User: The target is translation initiation factor IF-3 from Pseudomonadota, possibly a single domain of it.

Target sequence: MGDCNISTPDNKQNRKNQEIRVPRVRVIGSDGEMVGVLSRDEALAKAEEEGLDLVEIQPQADPPVCKIMDFGKFKFEQQKMANEAKKKTKQVE

Starting nanobody: QVQLVETGGGLVQPGGSLRLSCTASGFISDNFLLTWYRQAPGKQRELVAVIEPRNGNTNYTDSVRGRFTISRDNTKNMVYLQMNSLKPEDTAVYYCNVDGYDSWGQGTQVTVSS

Advisor: All structures and binding outcomes here come from computational prediction, not measurement.

User: Numbering each chain sequentially, is the nanobody's N31S/D102L variant a weaker or stronger partner for the target?

Advisor: Stronger, the predictions suggest, so it becomes the baseline. In CDR3, D102 forms a salt bridge with target K12, whereas L102 rests against N11, K12 and P59. Broader packing may outweigh the lost charge pair. In CDR1, S31 sits closer to target E77, and framework W104 gains a hydrogen bond to target Q60. Either mutation could be responsible.

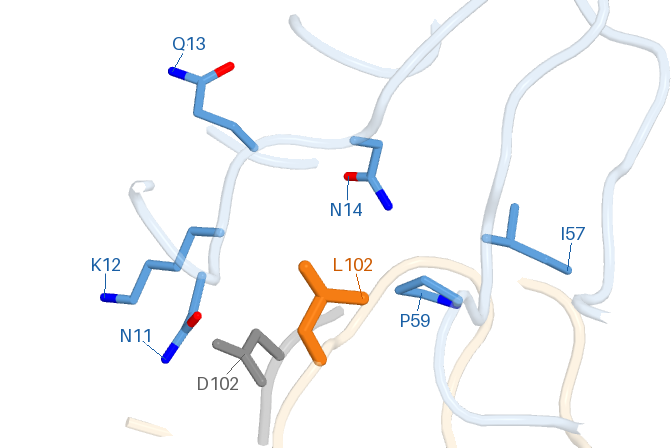
D102L near target N11, K12 and P59, with the old side chain gray, the new one orange and target residues blue. Throughout, dashed lines are the polar contacts of just the one model drawn; the text counts only contacts that most of the models share.

User: Does E52M strengthen the binder's hold?

Advisor: Yes, predicted binding strengthens, and the baseline takes M52. In CDR2, E52 only grazes target D31, G32 and K67, while methionine packs against D31, probably relieving repulsion between two acids. Binder D99 also gains a salt bridge to K67, and Y101 a backbone hydrogen bond to target Q58.

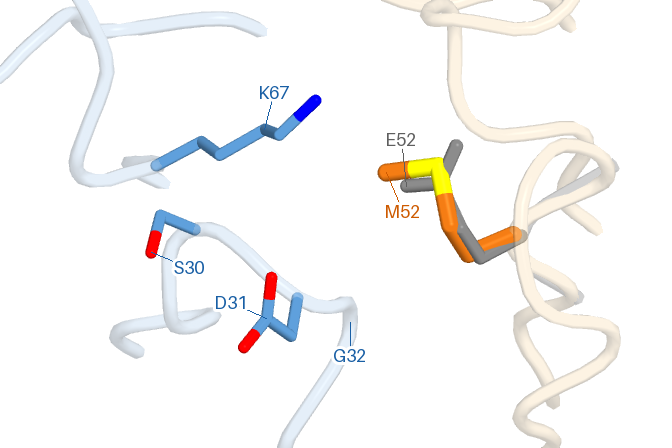
E52M beside target D31, G32 and K67.

User: Does M52Q/N59I strengthen or weaken the complex?

Advisor: It is predicted to weaken it greatly. Q52 trades packing on target D31 for a hydrogen bond to G32's backbone. Also in CDR2, I59 still touches target E33 and M34, but its nonpolar side chain cannot keep asparagine's bond to G32. The baseline stays.

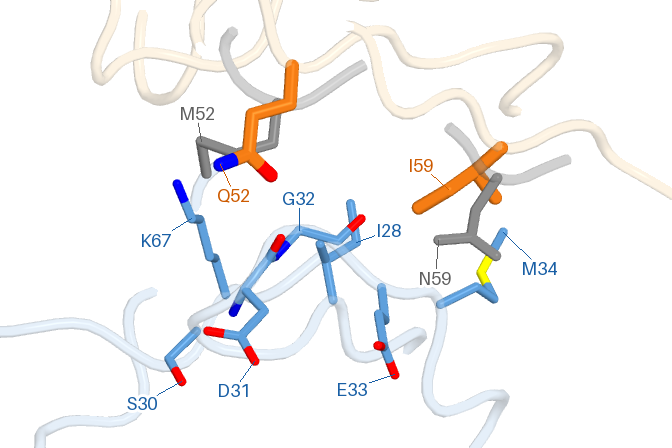
M52Q/N59I along target D31, G32, E33 and M34.

User: Is G100R/L102W a weaker or stronger partner?

Advisor: Weaker, as modelled. In CDR3, R100 reaches target F74 but loses glycine's backbone hydrogen bond to N14, while W102 shifts from target K12 and P59 to Q13 and N14. Binder Y101 loses its bond to Q58, suggesting that the added bulk displaces the loop.

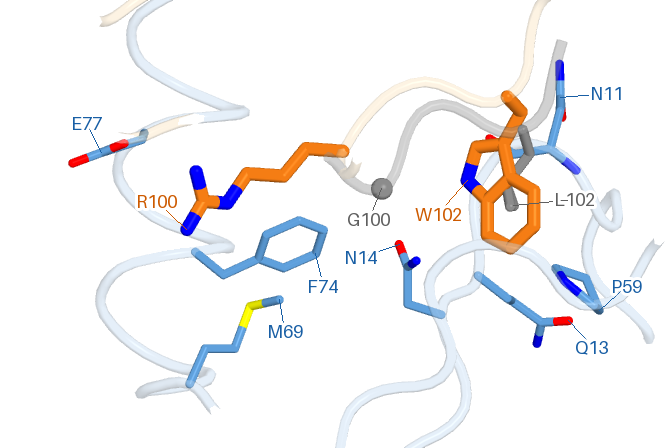
G100R/L102W near target Q13, N14 and F74.

User: Does F32P/Y101F tighten the grip?

Advisor: No, predicted binding gets much weaker. CDR1's F32 lies against the target helix at F74, E77, Q78 and M81, whereas proline merely brushes K67. F101 also loses the backbone bond to target Q58. Removing the broad aromatic contact is a likely cause, though untested alone.

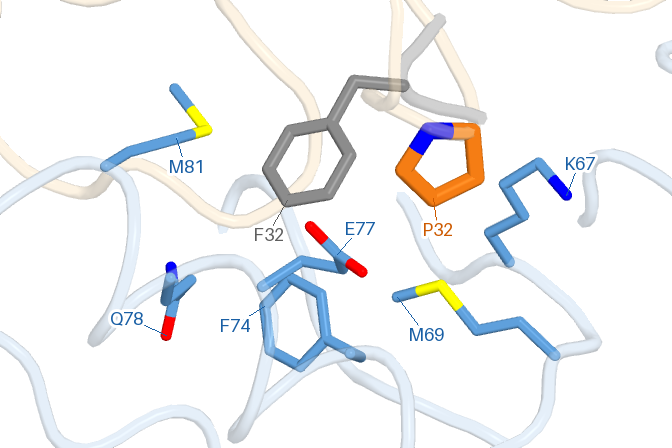
F32P with target K67, F74, E77, Q78 and M81.

User: Does G26M/G100D strengthen or weaken the complex?

Advisor: It weakens it sharply in the prediction. CDR1's M26 reaches target M81 and A85, where glycine has no steady contact. D100 packs against target F74 and Q78, and its backbone bond moves from N14 to Q78. The added contacts may come at the cost of CDR3's fit.

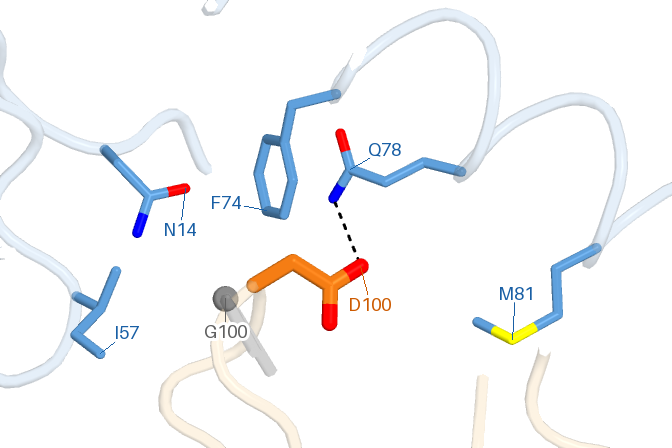
G100D near target N14, F74 and Q78.

User: Is N55Y/G100S a weaker or stronger partner?

Advisor: Weaker, by prediction. CDR2's Y55 leans on target D31 but loses asparagine's hydrogen bond to its backbone. S100 keeps the N14 bond and adds packing on target M69 and F74, while binder F32 and Y37 shed contacts. Either mutation could be at fault.

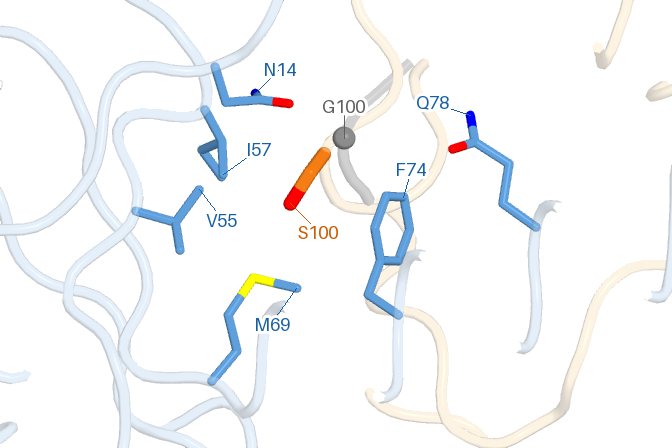
G100S near target N14, M69 and F74.

User: Does D99E/Y101L strengthen the binder's hold?

Advisor: Yes, computed binding improves, making this the baseline. E99, one carbon longer than aspartate, keeps the salt bridge to target K67 and also packs against I57, M69 and F74. L101 preserves the backbone bond to Q58. The extra reach into a hydrophobic patch plausibly helps, though the mutations arrive together.

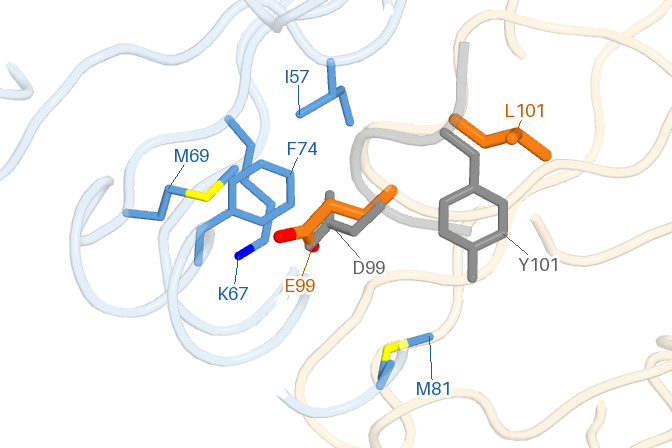
D99E/Y101L with target I57, K67, M69 and F74.

User: Does R54G/L101K strengthen or weaken the complex?

Advisor: It is expected to weaken it greatly. Neither arginine nor glycine at CDR2 position 54 steadily touches the target, and K101 keeps the Q58 bond. The losses lie elsewhere: binder N55 and N57 release target D31's backbone, and S29 releases E77.

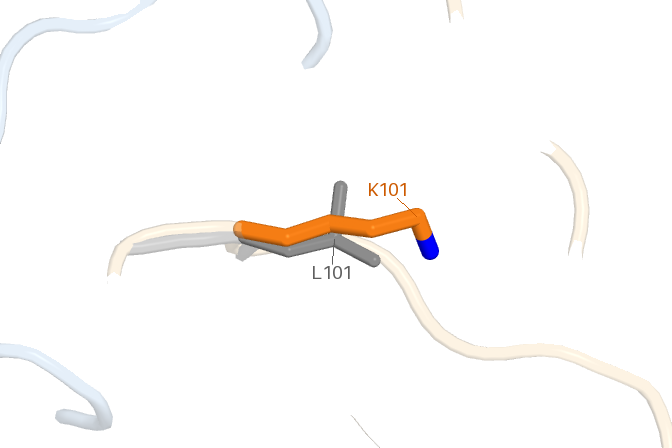
L101K, with no target residue close enough to draw.

User: Is R54G alone a weaker or stronger partner?

Advisor: Much weaker, the model suggests, so the previous loss need not involve L101K. Position 54 still makes no steady contact, yet neighboring N55 again loses its bond to target D31. Glycine may make CDR2 too flexible.

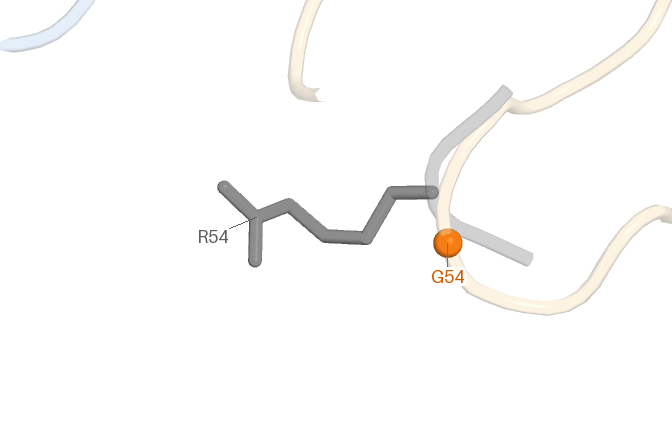
R54G, with no target residue within drawing range.

User: Does D30S tighten the grip?

Advisor: No, predicted binding gets weaker. Neither residue at this CDR1 position has a steady target contact, and binder F27 and M52 even gain packing, so the contacts leave the result unexplained.

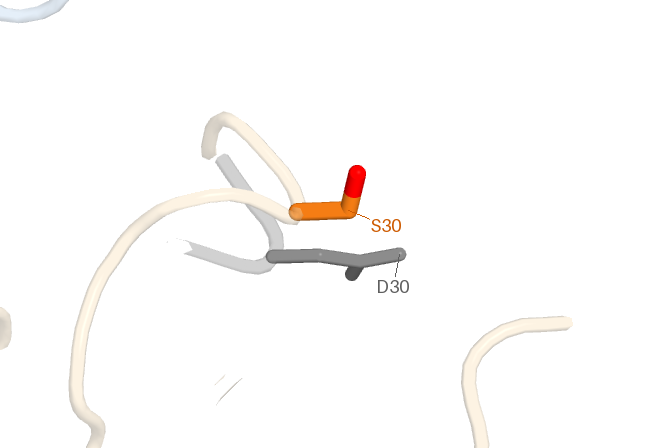
D30S, with no target residue near enough to show.

User: Does F27W/V50N strengthen or weaken the complex?

Advisor: Neither, as modelled, so the baseline stays. CDR1's W27 keeps phenylalanine's contact with target M81 and adds K80. CDR2's N50, like valine, only skims the target around I28 and G32. Both positions may be tolerant, or their effects may cancel.

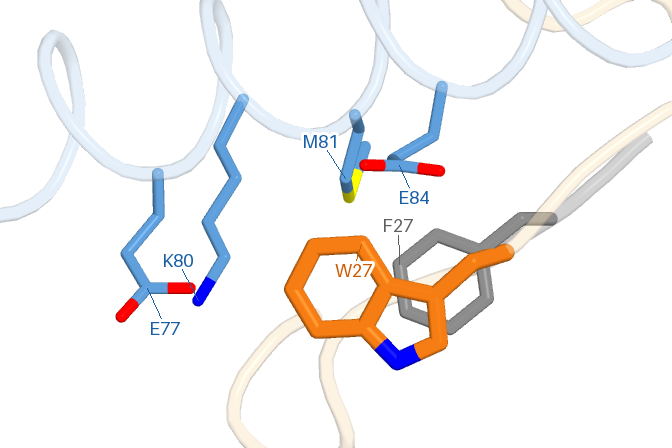
F27W beside target K80 and M81.

User: Is G100K a weaker or stronger partner?

Advisor: Far weaker, in the prediction. Lysine packs against target F74 and Q78, but the backbone bond to N14 disappears, as does binder S29's bond to E77. This lone mutation suggests that CDR3 needs glycine's small size or backbone freedom here.

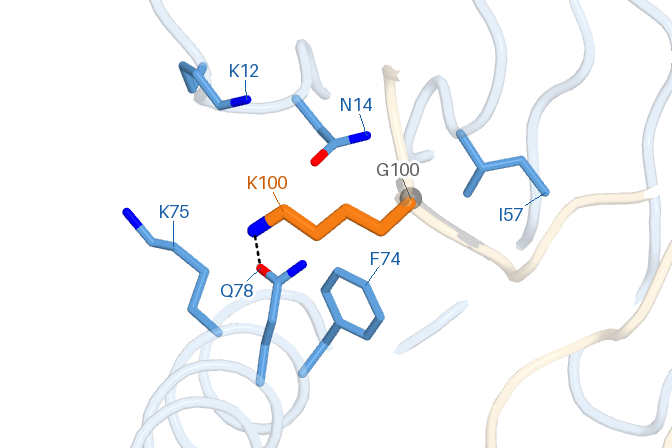
G100K near target N14, F74 and Q78.

User: Does I28V/E99D strengthen the binder's hold?

Advisor: No, computed binding weakens. D99 retains the salt bridge to target K67 but loses the packing on I57, K67, M69 and F74. CDR1's V28 gives up only a faint touch on M81. That points toward glutamate's length, without isolating it.

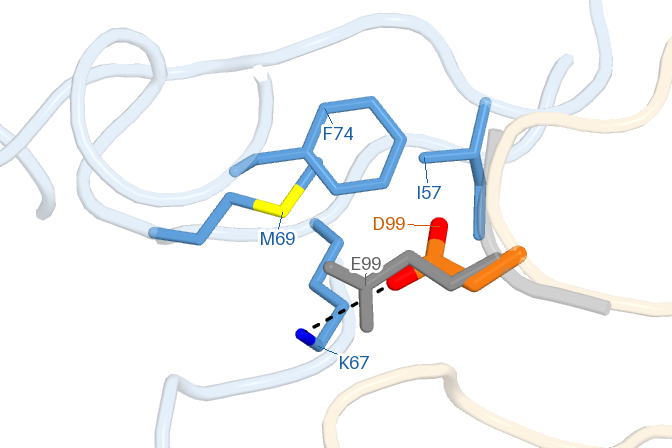
E99D with target I57, K67, M69 and F74.

User: Does G100D/L102D strengthen or weaken the complex?

Advisor: It is predicted to weaken it severely, and no reliable binding arrangement emerges, so the new contacts are unknown. Two acids beside binder E99 may disturb the loop that otherwise meets target N14, K12 and P59.

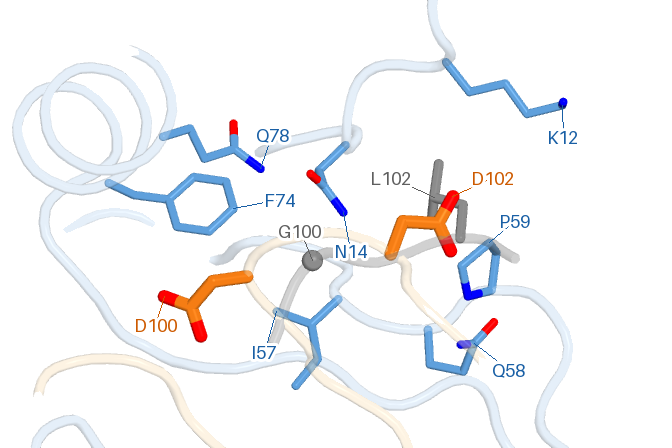
G100D/L102D laid onto the baseline's pose, near target K12, N14 and P59.

User: Is F27Y/S29R a weaker or stronger partner?

Advisor: Neither, the predictions suggest, and it is not kept. Y27 loosens the contact with target M81. R29 swaps serine's hydrogen bond to E77 for packing and lies near the similarly charged K80. Binder S31 now bonds to E77, perhaps compensating.

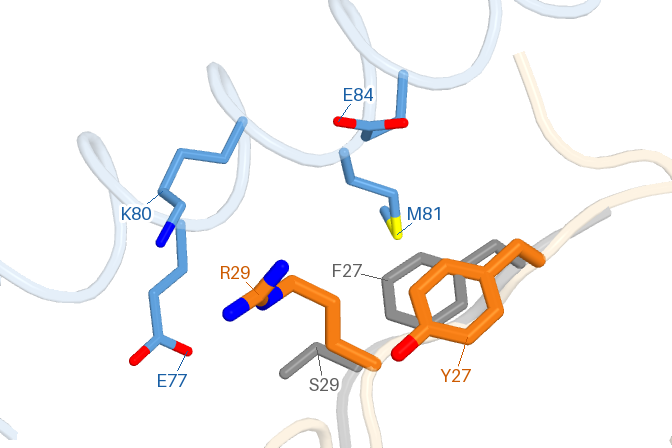
F27Y/S29R beside target E77, K80 and M81.

User: Does L33I/L102P tighten the grip?

Advisor: No, predicted binding is much weaker, and the model cannot place the binder with confidence. In the baseline, CDR1's L33 rests on target I28 and K67, and L102 on K12 and P59. Isoleucine's earlier branching or proline's rigid backbone could spoil that fit.

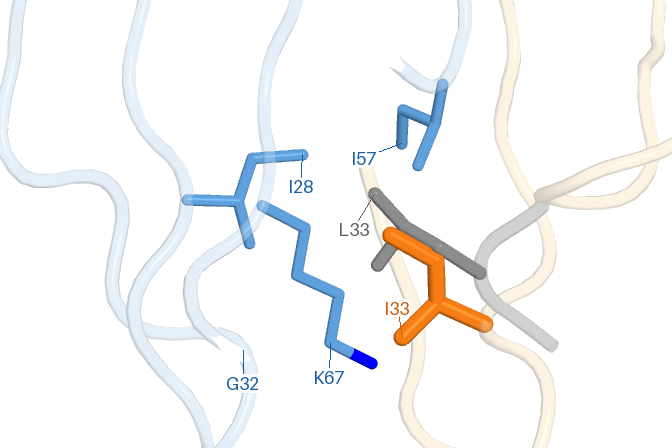
L33I near target I28 and K67.

User: Which design comes out best?

Advisor: The round 8 baseline, N31S/E52M/D99E/Y101L/D102L. It is predicted to bind far better than the start, with a confidently modelled interface.

Final sequence: QVQLVETGGGLVQPGGSLRLSCTASGFISDSFLLTWYRQAPGKQRELVAVIMPRNGNTNYTDSVRGRFTISRDNTKNMVYLQMNSLKPEDTAVYYCNVEGLLSWGQGTQVTVSS

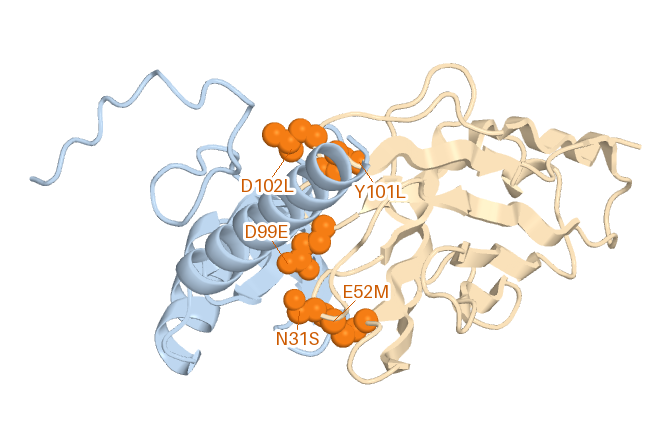
The final complex, with the target pale blue, the binder pale orange and mutated side chains as orange spheres.

User: What does this target want from a binder?

Advisor: In CDR3, the predictions favor glutamate at 99, long enough to pair with target K67 while covering I57, M69 and F74. They also favor glycine at 100, a backbone bond from 101 to target Q58, and leucine at 102 against K12 and P59.

In CDR1, they favor aromatic F32 on the target helix and L33 on target I28 and K67. In CDR2, they favor uncharged M52 beside target D31, with asparagines at 55, 57 and 59 bonding to the backbone of D31 and G32. Framework Y37, Q44, R45, L47 and W104 complete the interface, though none is tested.

The predictions argue against replacing G100 or introducing proline at 32 or 102, although the prolines are only tried in pairs. They also favor keeping binder R54 and D30, which appear to matter without steadily touching the target.